A binder for this site on prostaglandin E synthase 3 faces a mixed chemical problem. It must satisfy the backbone hydrogen bonds of an exposed β-strand while accommodating aromatic rings and charges of both signs nearby. All structures and outcomes described here are computed, not measured.

Target sequence: MQPASAKWYDRRDYVFIEFCVEDSKDVNVNFEKSKLTFSCLGGSDNFKHLNEIDLFHCIDPNDSKHKRTDRSILCCLRKGESGQSWPRLTKERAKDSQDSDDEKMPDLE

Starting minibinder, 91 residues: GEVIVKEIEKRTDEDGARYAVVYFVLRYEGEDDYENYGIMQPIDNIKSAKQLARLIVDNMGEDYIEALGMSKEDVLAVLYAFIDALRAVLQ

Predicted complex (target, then binder):
Amino acid sequence: MQPASAKWYDRRDYVFIEFCVEDSKDVNVNFEKSKLTFSCLGGSDNFKHLNEIDLFHCIDPNDSKHKRTDRSILCCLRKGESGQSWPRLTKERAKDSQDSDDEKMPDLE
Amino acid sequence: GEVIVKEIEKRTDEDGARYAVVYFVLRYEGEDDYENYGIMQPIDNIKSAKQLARLIVDNMGEDYIEALGMSKEDVLAVLYAFIDALRAVLQ
């Protein structure tokens, strides 16, 4: 089982994610407030694909949807806050310095 | 138009599968504003940084590249400026 290739792009009211799986079968997309789970079978190779994406900002799962075509699966994620810029698709890695340090500043030498 | 690579990172999902995430900002031909864009590319079966760069460009698709006023080779050249970073995520 392996993740599918994907592209994403940021719009004012939506984030779009396109999973690049041709002739997919058994497509399942689960939208959560801060997570998207995609799975399918690849058409020609029958490989199982699974992508689990922890989202950078919140979405409205009830207004989010997907469409399968023979070339891909396009997911339309309704932003929880319209106009909010998503500089990344996925949330940042957990940082070890969350407790006492406010931020790390580089030394300019 | 313009394509700027903002960040290249490697991520591992909870099942151990690895993929490259490339974050771009794009400015389409005739526009003043930049838009966030990105590619997530599985890397477990990728053998070279040049192959990775080519797959990333292929995933962007012809329509977006034409809207940028660029060619696939123009975008590929932008990624080649970061070839060492692409090689690092494959390791």

The binder's third strand pairs with the target backbone at A6, W8 and D10, while its first strand lies beside the target loop carrying R88. Each design is made from, and compared with, the best so far, called the reference. Mutations always belong to the binder.

## Design 1: K6R

K6, in the first strand, hydrogen-bonds to the backbone of target P87. With arginine here, the design scores about level with the reference, and the mutation is not kept. R6 makes the same bond, suggesting that either long, basic side chain can serve.

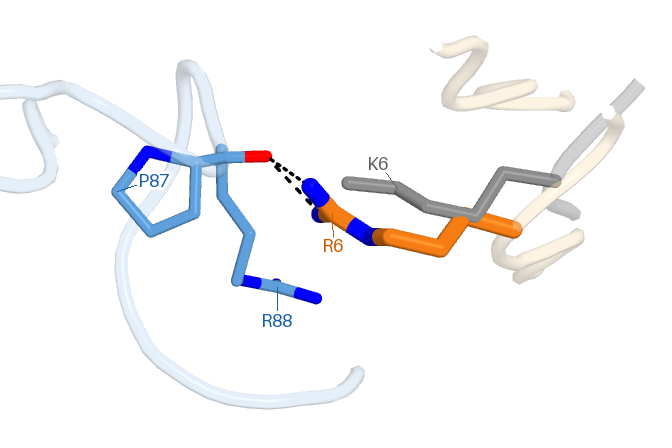
K6R beside target P87 and R88, with the old side chain gray, the new one orange and target residues blue. In every panel, a dashed line is a polar contact in that particular model; the discussion ignores those that don't recur across predictions.

## Design 2: E7F and E9P

Both of these first-strand glutamates form salt bridges with target R88. Replacing them with phenylalanine and proline gives a design predicted to bind far worse, so the reference stands. The model cannot place this variant reliably. Removing both charges and putting proline in a strand are plausible causes, though their effects cannot be separated here.

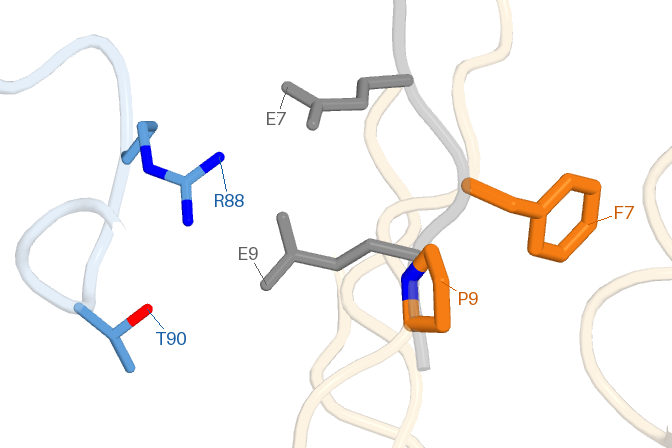
E7F and E9P near target R88 and T90, with the variant laid onto the reference's pose.

## Design 3: E9Q and N36Y

E9 pairs with target R88. N36, in the third strand, hydrogen-bonds to target S85 and the backbones of W86 and D10. The two mutations together leave predicted binding essentially unchanged, and neither is retained.

Q9 only grazes target R88 and E92. Y36 keeps the backbone bond to D10 and rests against target W8, W86 and P87. The E9 salt bridge may be dispensable, or the new aromatic contacts may offset its loss.

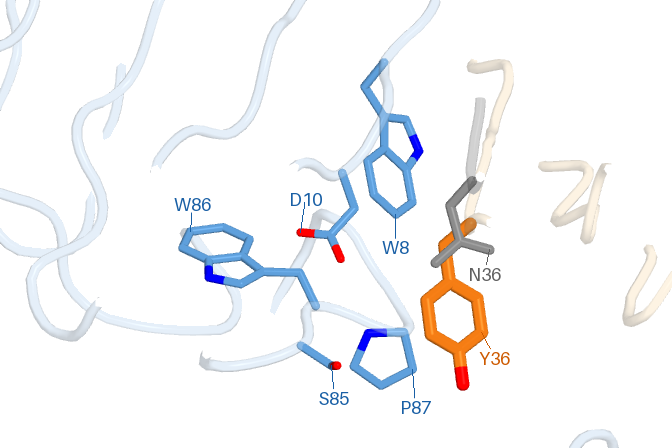
N36Y among target W8, D10, S85, W86 and P87.

## Design 4: G38W

G38 sits midway along the third strand, bonded backbone to backbone with target W8. Tryptophan here scores far below the reference and is discarded. No dependable bound arrangement emerges. Glycine has only a hydrogen for a side chain, so a bulky indole probably leaves the strands too little room to pair.

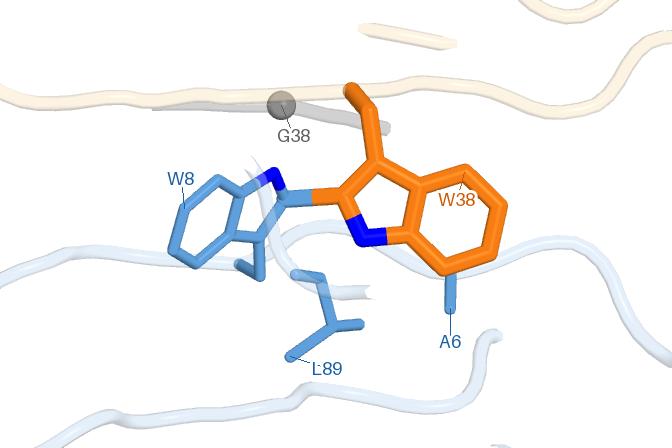
G38W with target A6, W8 and L89.

## Design 5: M40I

Further along that strand, M40 pairs with the backbone of target A6 and touches target I53. The isoleucine variant is predicted to bind far better and becomes the reference.

I40 keeps the backbone bond and now nestles against A6. Elsewhere, binder Y19 reaches target P3, while binder Y23 gains contact with target L89 and a bond to the T90 backbone. Hydrogen bonds to target R88 and S5 are lost. Isoleucine is β-branched and favors extended backbones, so it may steady the paired strand and help neighboring residues settle.

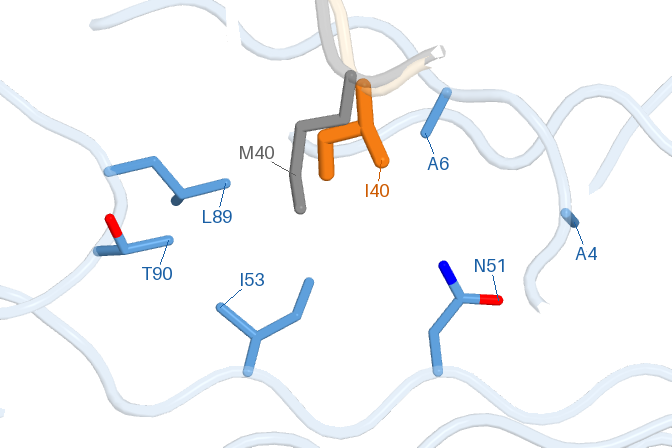
M40I near target A4, A6, I53 and L89.

## Design 6: A17N and I39L

A17, in the second strand, touches target P3, and I39, in the third, lies against target K7. This pair of mutations falls far below the reference and is dropped.

Both contacts persist, and N17 adds a bond to the backbone of target M1. However, binder Y23 loses its recently gained contacts with target L89 and the T90 backbone, bonding again to R88. The binder may sit less favorably, but neither mutation can be singled out.

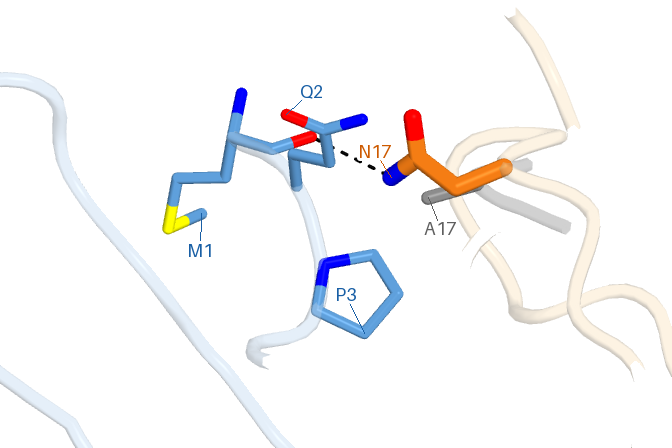
A17N beside target M1, Q2 and P3.

## Design 7: Y37F

The third-strand residue Y37 contacts target K7 and Y9, and phenylalanine removes only its hydroxyl. Predicted binding is better, so Y37F joins M40I in the reference. F37 stays against K7, which binder Y64 now also touches. A wholly nonpolar ring may fit better beside the hydrocarbon stem of that lysine.

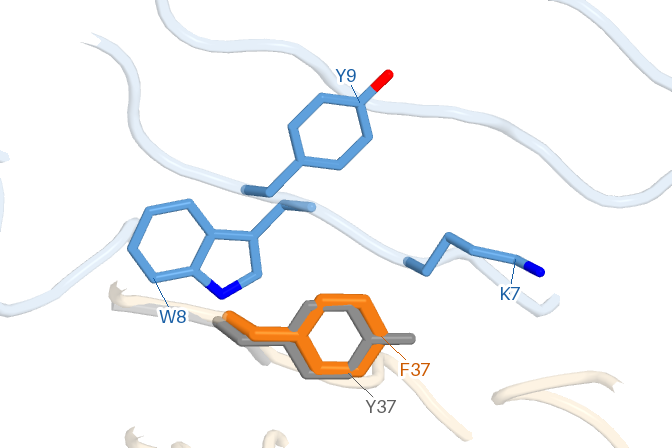
Y37F with target K7, W8 and Y9.

## Design 8: F37Q

Glutamine now replaces the ring lying against target K7. The design scores below the reference, and F37 stays. Q37 touches target Y9 instead, and binder Y64 loses its K7 contact. With phenylalanine ahead of both tyrosine and glutamine, this position appears to prefer a side chain without a polar tip.

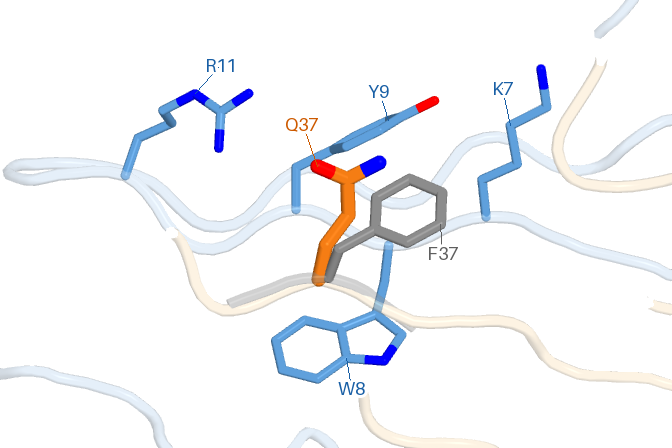
F37Q with target K7, W8, Y9 and R11.

## Design 9: D13Y

D13, in the first strand, makes only glancing contact with target P3 and L50. With tyrosine, the design is predicted to bind worse and is set aside. Yet Y13 lies against target P3, N51 and E52 and hydrogen-bonds to N51. These added contacts do not explain the decline.

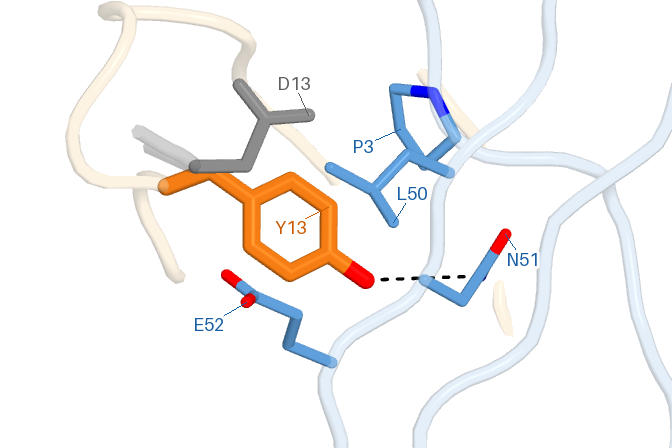
D13Y near target P3, L50, N51 and E52.

## Design 10: Y64I

From the second helix, Y64 leans on target K7 and Y9. Isoleucine makes no clear difference to predicted binding, so tyrosine remains. I64 touches only Y9, which binder F37 now also reaches, and binder N59 loses its bond to K7. Neighboring side chains may share the work of covering this patch.

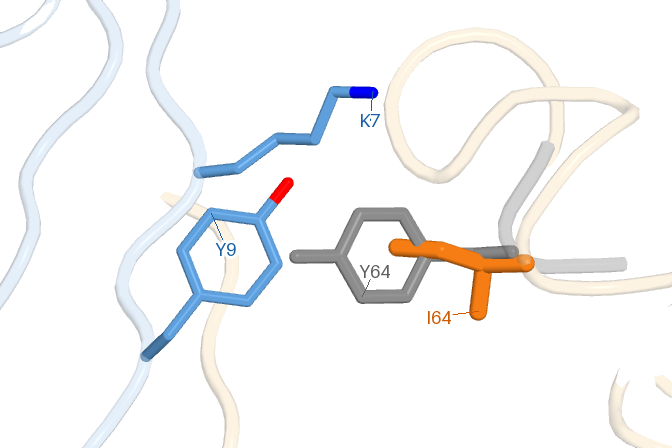
Y64I beside target K7 and Y9.

## Design 11: I39V

Valine trims one carbon from I39, which rests on target K7. The result scores on a par with the reference and is not adopted. V39 merely brushes target A6, K7 and W8, while binder F37 gains contact with target Y9. Preserving β-branching may matter more here than side-chain reach.

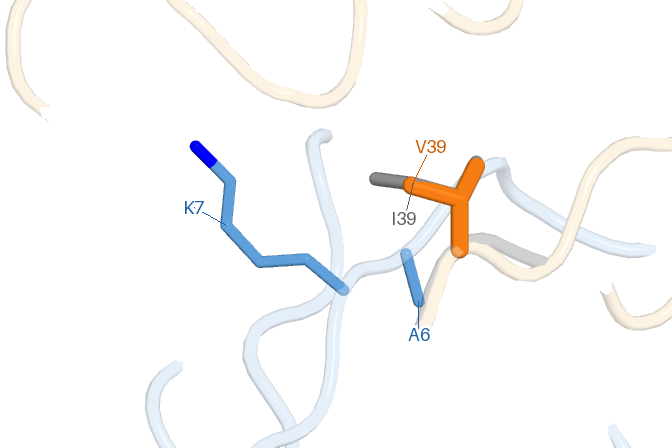
I39V next to target A6 and K7.

## Design 12: E7L

Leucine removes the charge with which E7 pairs to target R88. Predicted binding is far worse, and the reference keeps its glutamate. L7 scarcely reaches target R88 and D101, and binder K6 loses its bond to the target P87 backbone. The salt bridge probably anchors this part of the first strand to the target loop.

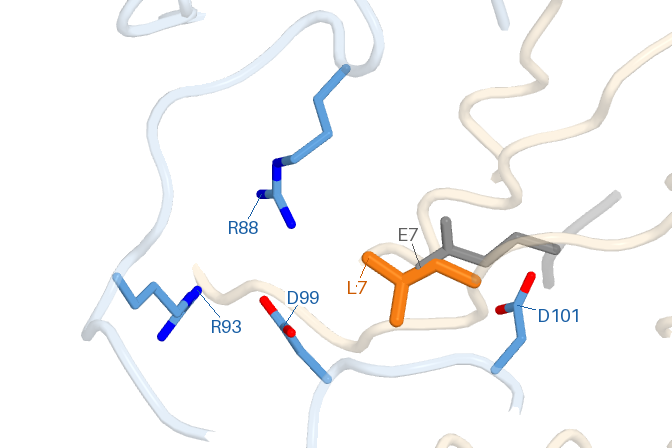
E7L with target R88, R93, D99 and D101.

## Design 13: R11Y and G38V

Binder R11, in the first strand, touches and hydrogen-bonds to target T90 but sits near the like charge of target R88. G38 pairs with target W8. The double mutant scores far below the reference and is not kept.

Its placement is too uncertain to assign contacts. Crowding at position 38 would agree with the G38W result, although R11Y may also contribute.

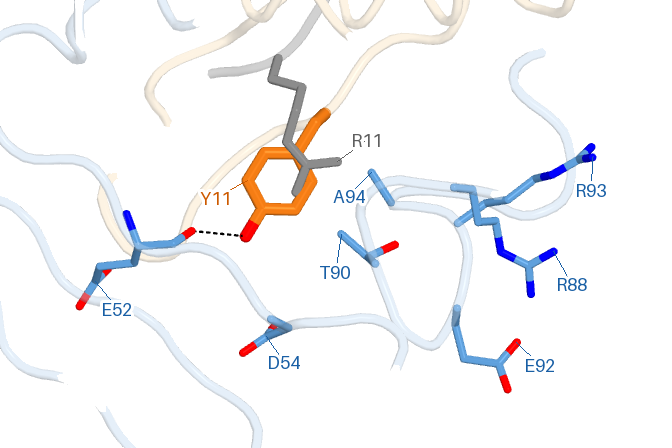
R11Y amid target residues including R88, T90, E92 and R93.

## Design 14: N36L

In the reference, N36 hydrogen-bonds to target D10, S85 and W86. Leucine scores about the same, so asparagine stays. L36 preserves the backbone bond to D10 and contacts target W8 and P87, while binder E35 loses its salt bridge to target R11. As with tyrosine here, nonpolar contact may compensate for lost polar bonds.

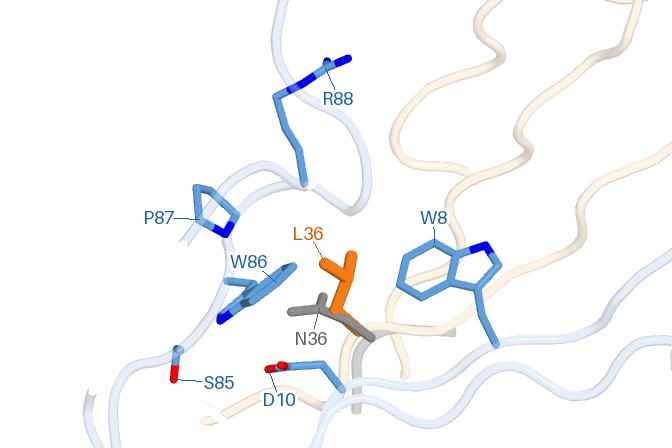
N36L near target W8, D10, S85, W86 and P87.

## Design 15: E14K and V21I

E14, in a loop, holds its negative charge near target E52. V21, in the second strand, has no consistent target contact. Together the mutations score above the reference, and both are carried forward.

K14 lies against E52 and forms a salt bridge with it, whereas I21 only skims target T90. Turning repulsion into attraction is a plausible explanation, but neither mutation is tested alone.

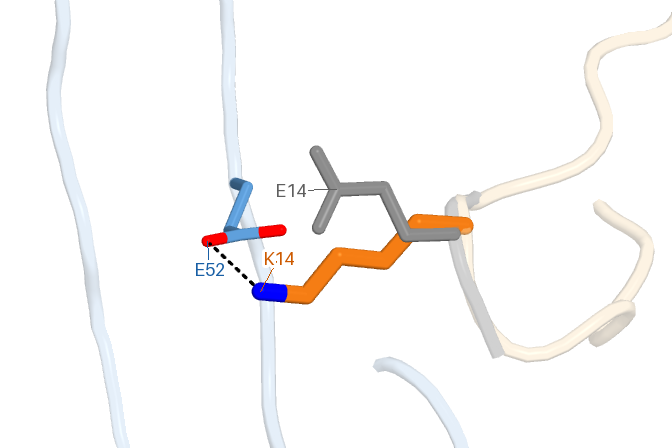
E14K beside target E52.

## Design 16: P42Q

P42, in the third strand, fits against target P3, A4 and S5. The glutamine variant is predicted to bind worse, so proline is retained. Q42 makes only faint contact with target Q2, P3 and S5, although binder Q41 regains a bond to S5. Proline's compact ring likely matches this stretch better than a flexible polar chain.

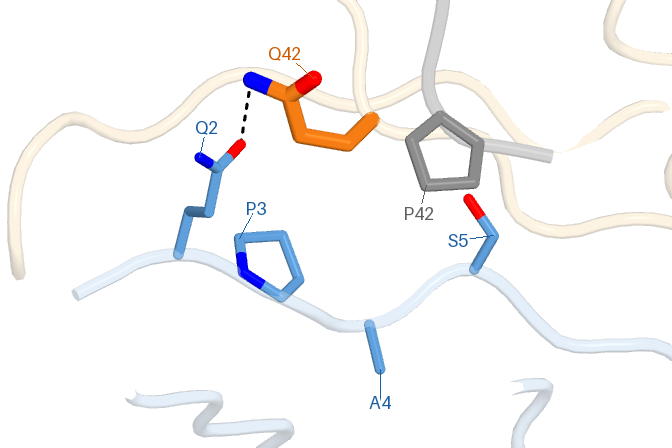
P42Q with target Q2, P3, A4 and S5.

## What the predictions favor

The best design overall carries E14K, V21I, Y37F and M40I. It is predicted to bind far better than the start, with a confidently modelled interface.

Final sequence: GEVIVKEIEKRTDKDGARYAIVYFVLRYEGEDDYENFGIIQPIDNIKSAKQLARLIVDNMGEDYIEALGMSKEDVLAVLYAFIDALRAVLQ

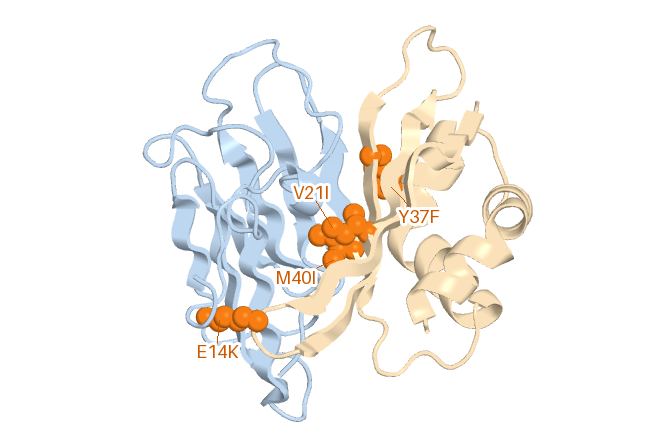
The final complex, with the target pale blue, the binder pale orange and side chains that differ from the start as orange spheres.

The predictions favor a strand whose positions 36, 38 and 40 pair with the target backbone at D10, W8 and A6. Among the residues tried, they prefer phenylalanine at 37, glycine at 38, β-branched isoleucine at 40 and proline at 42. Around this strand, they favor acidic E7 opposite target R88 and, less certainly, basic K14 opposite target E52. Binder Y23 also covers target W8, R88 and L89, though it is never varied.

Leucine at 36, valine at 39 and isoleucine at 64 are each tolerated. The predictions argue against bulk at 38, glutamine at 37 or 42, tyrosine at 13 and a nonpolar replacement for the acid at 7.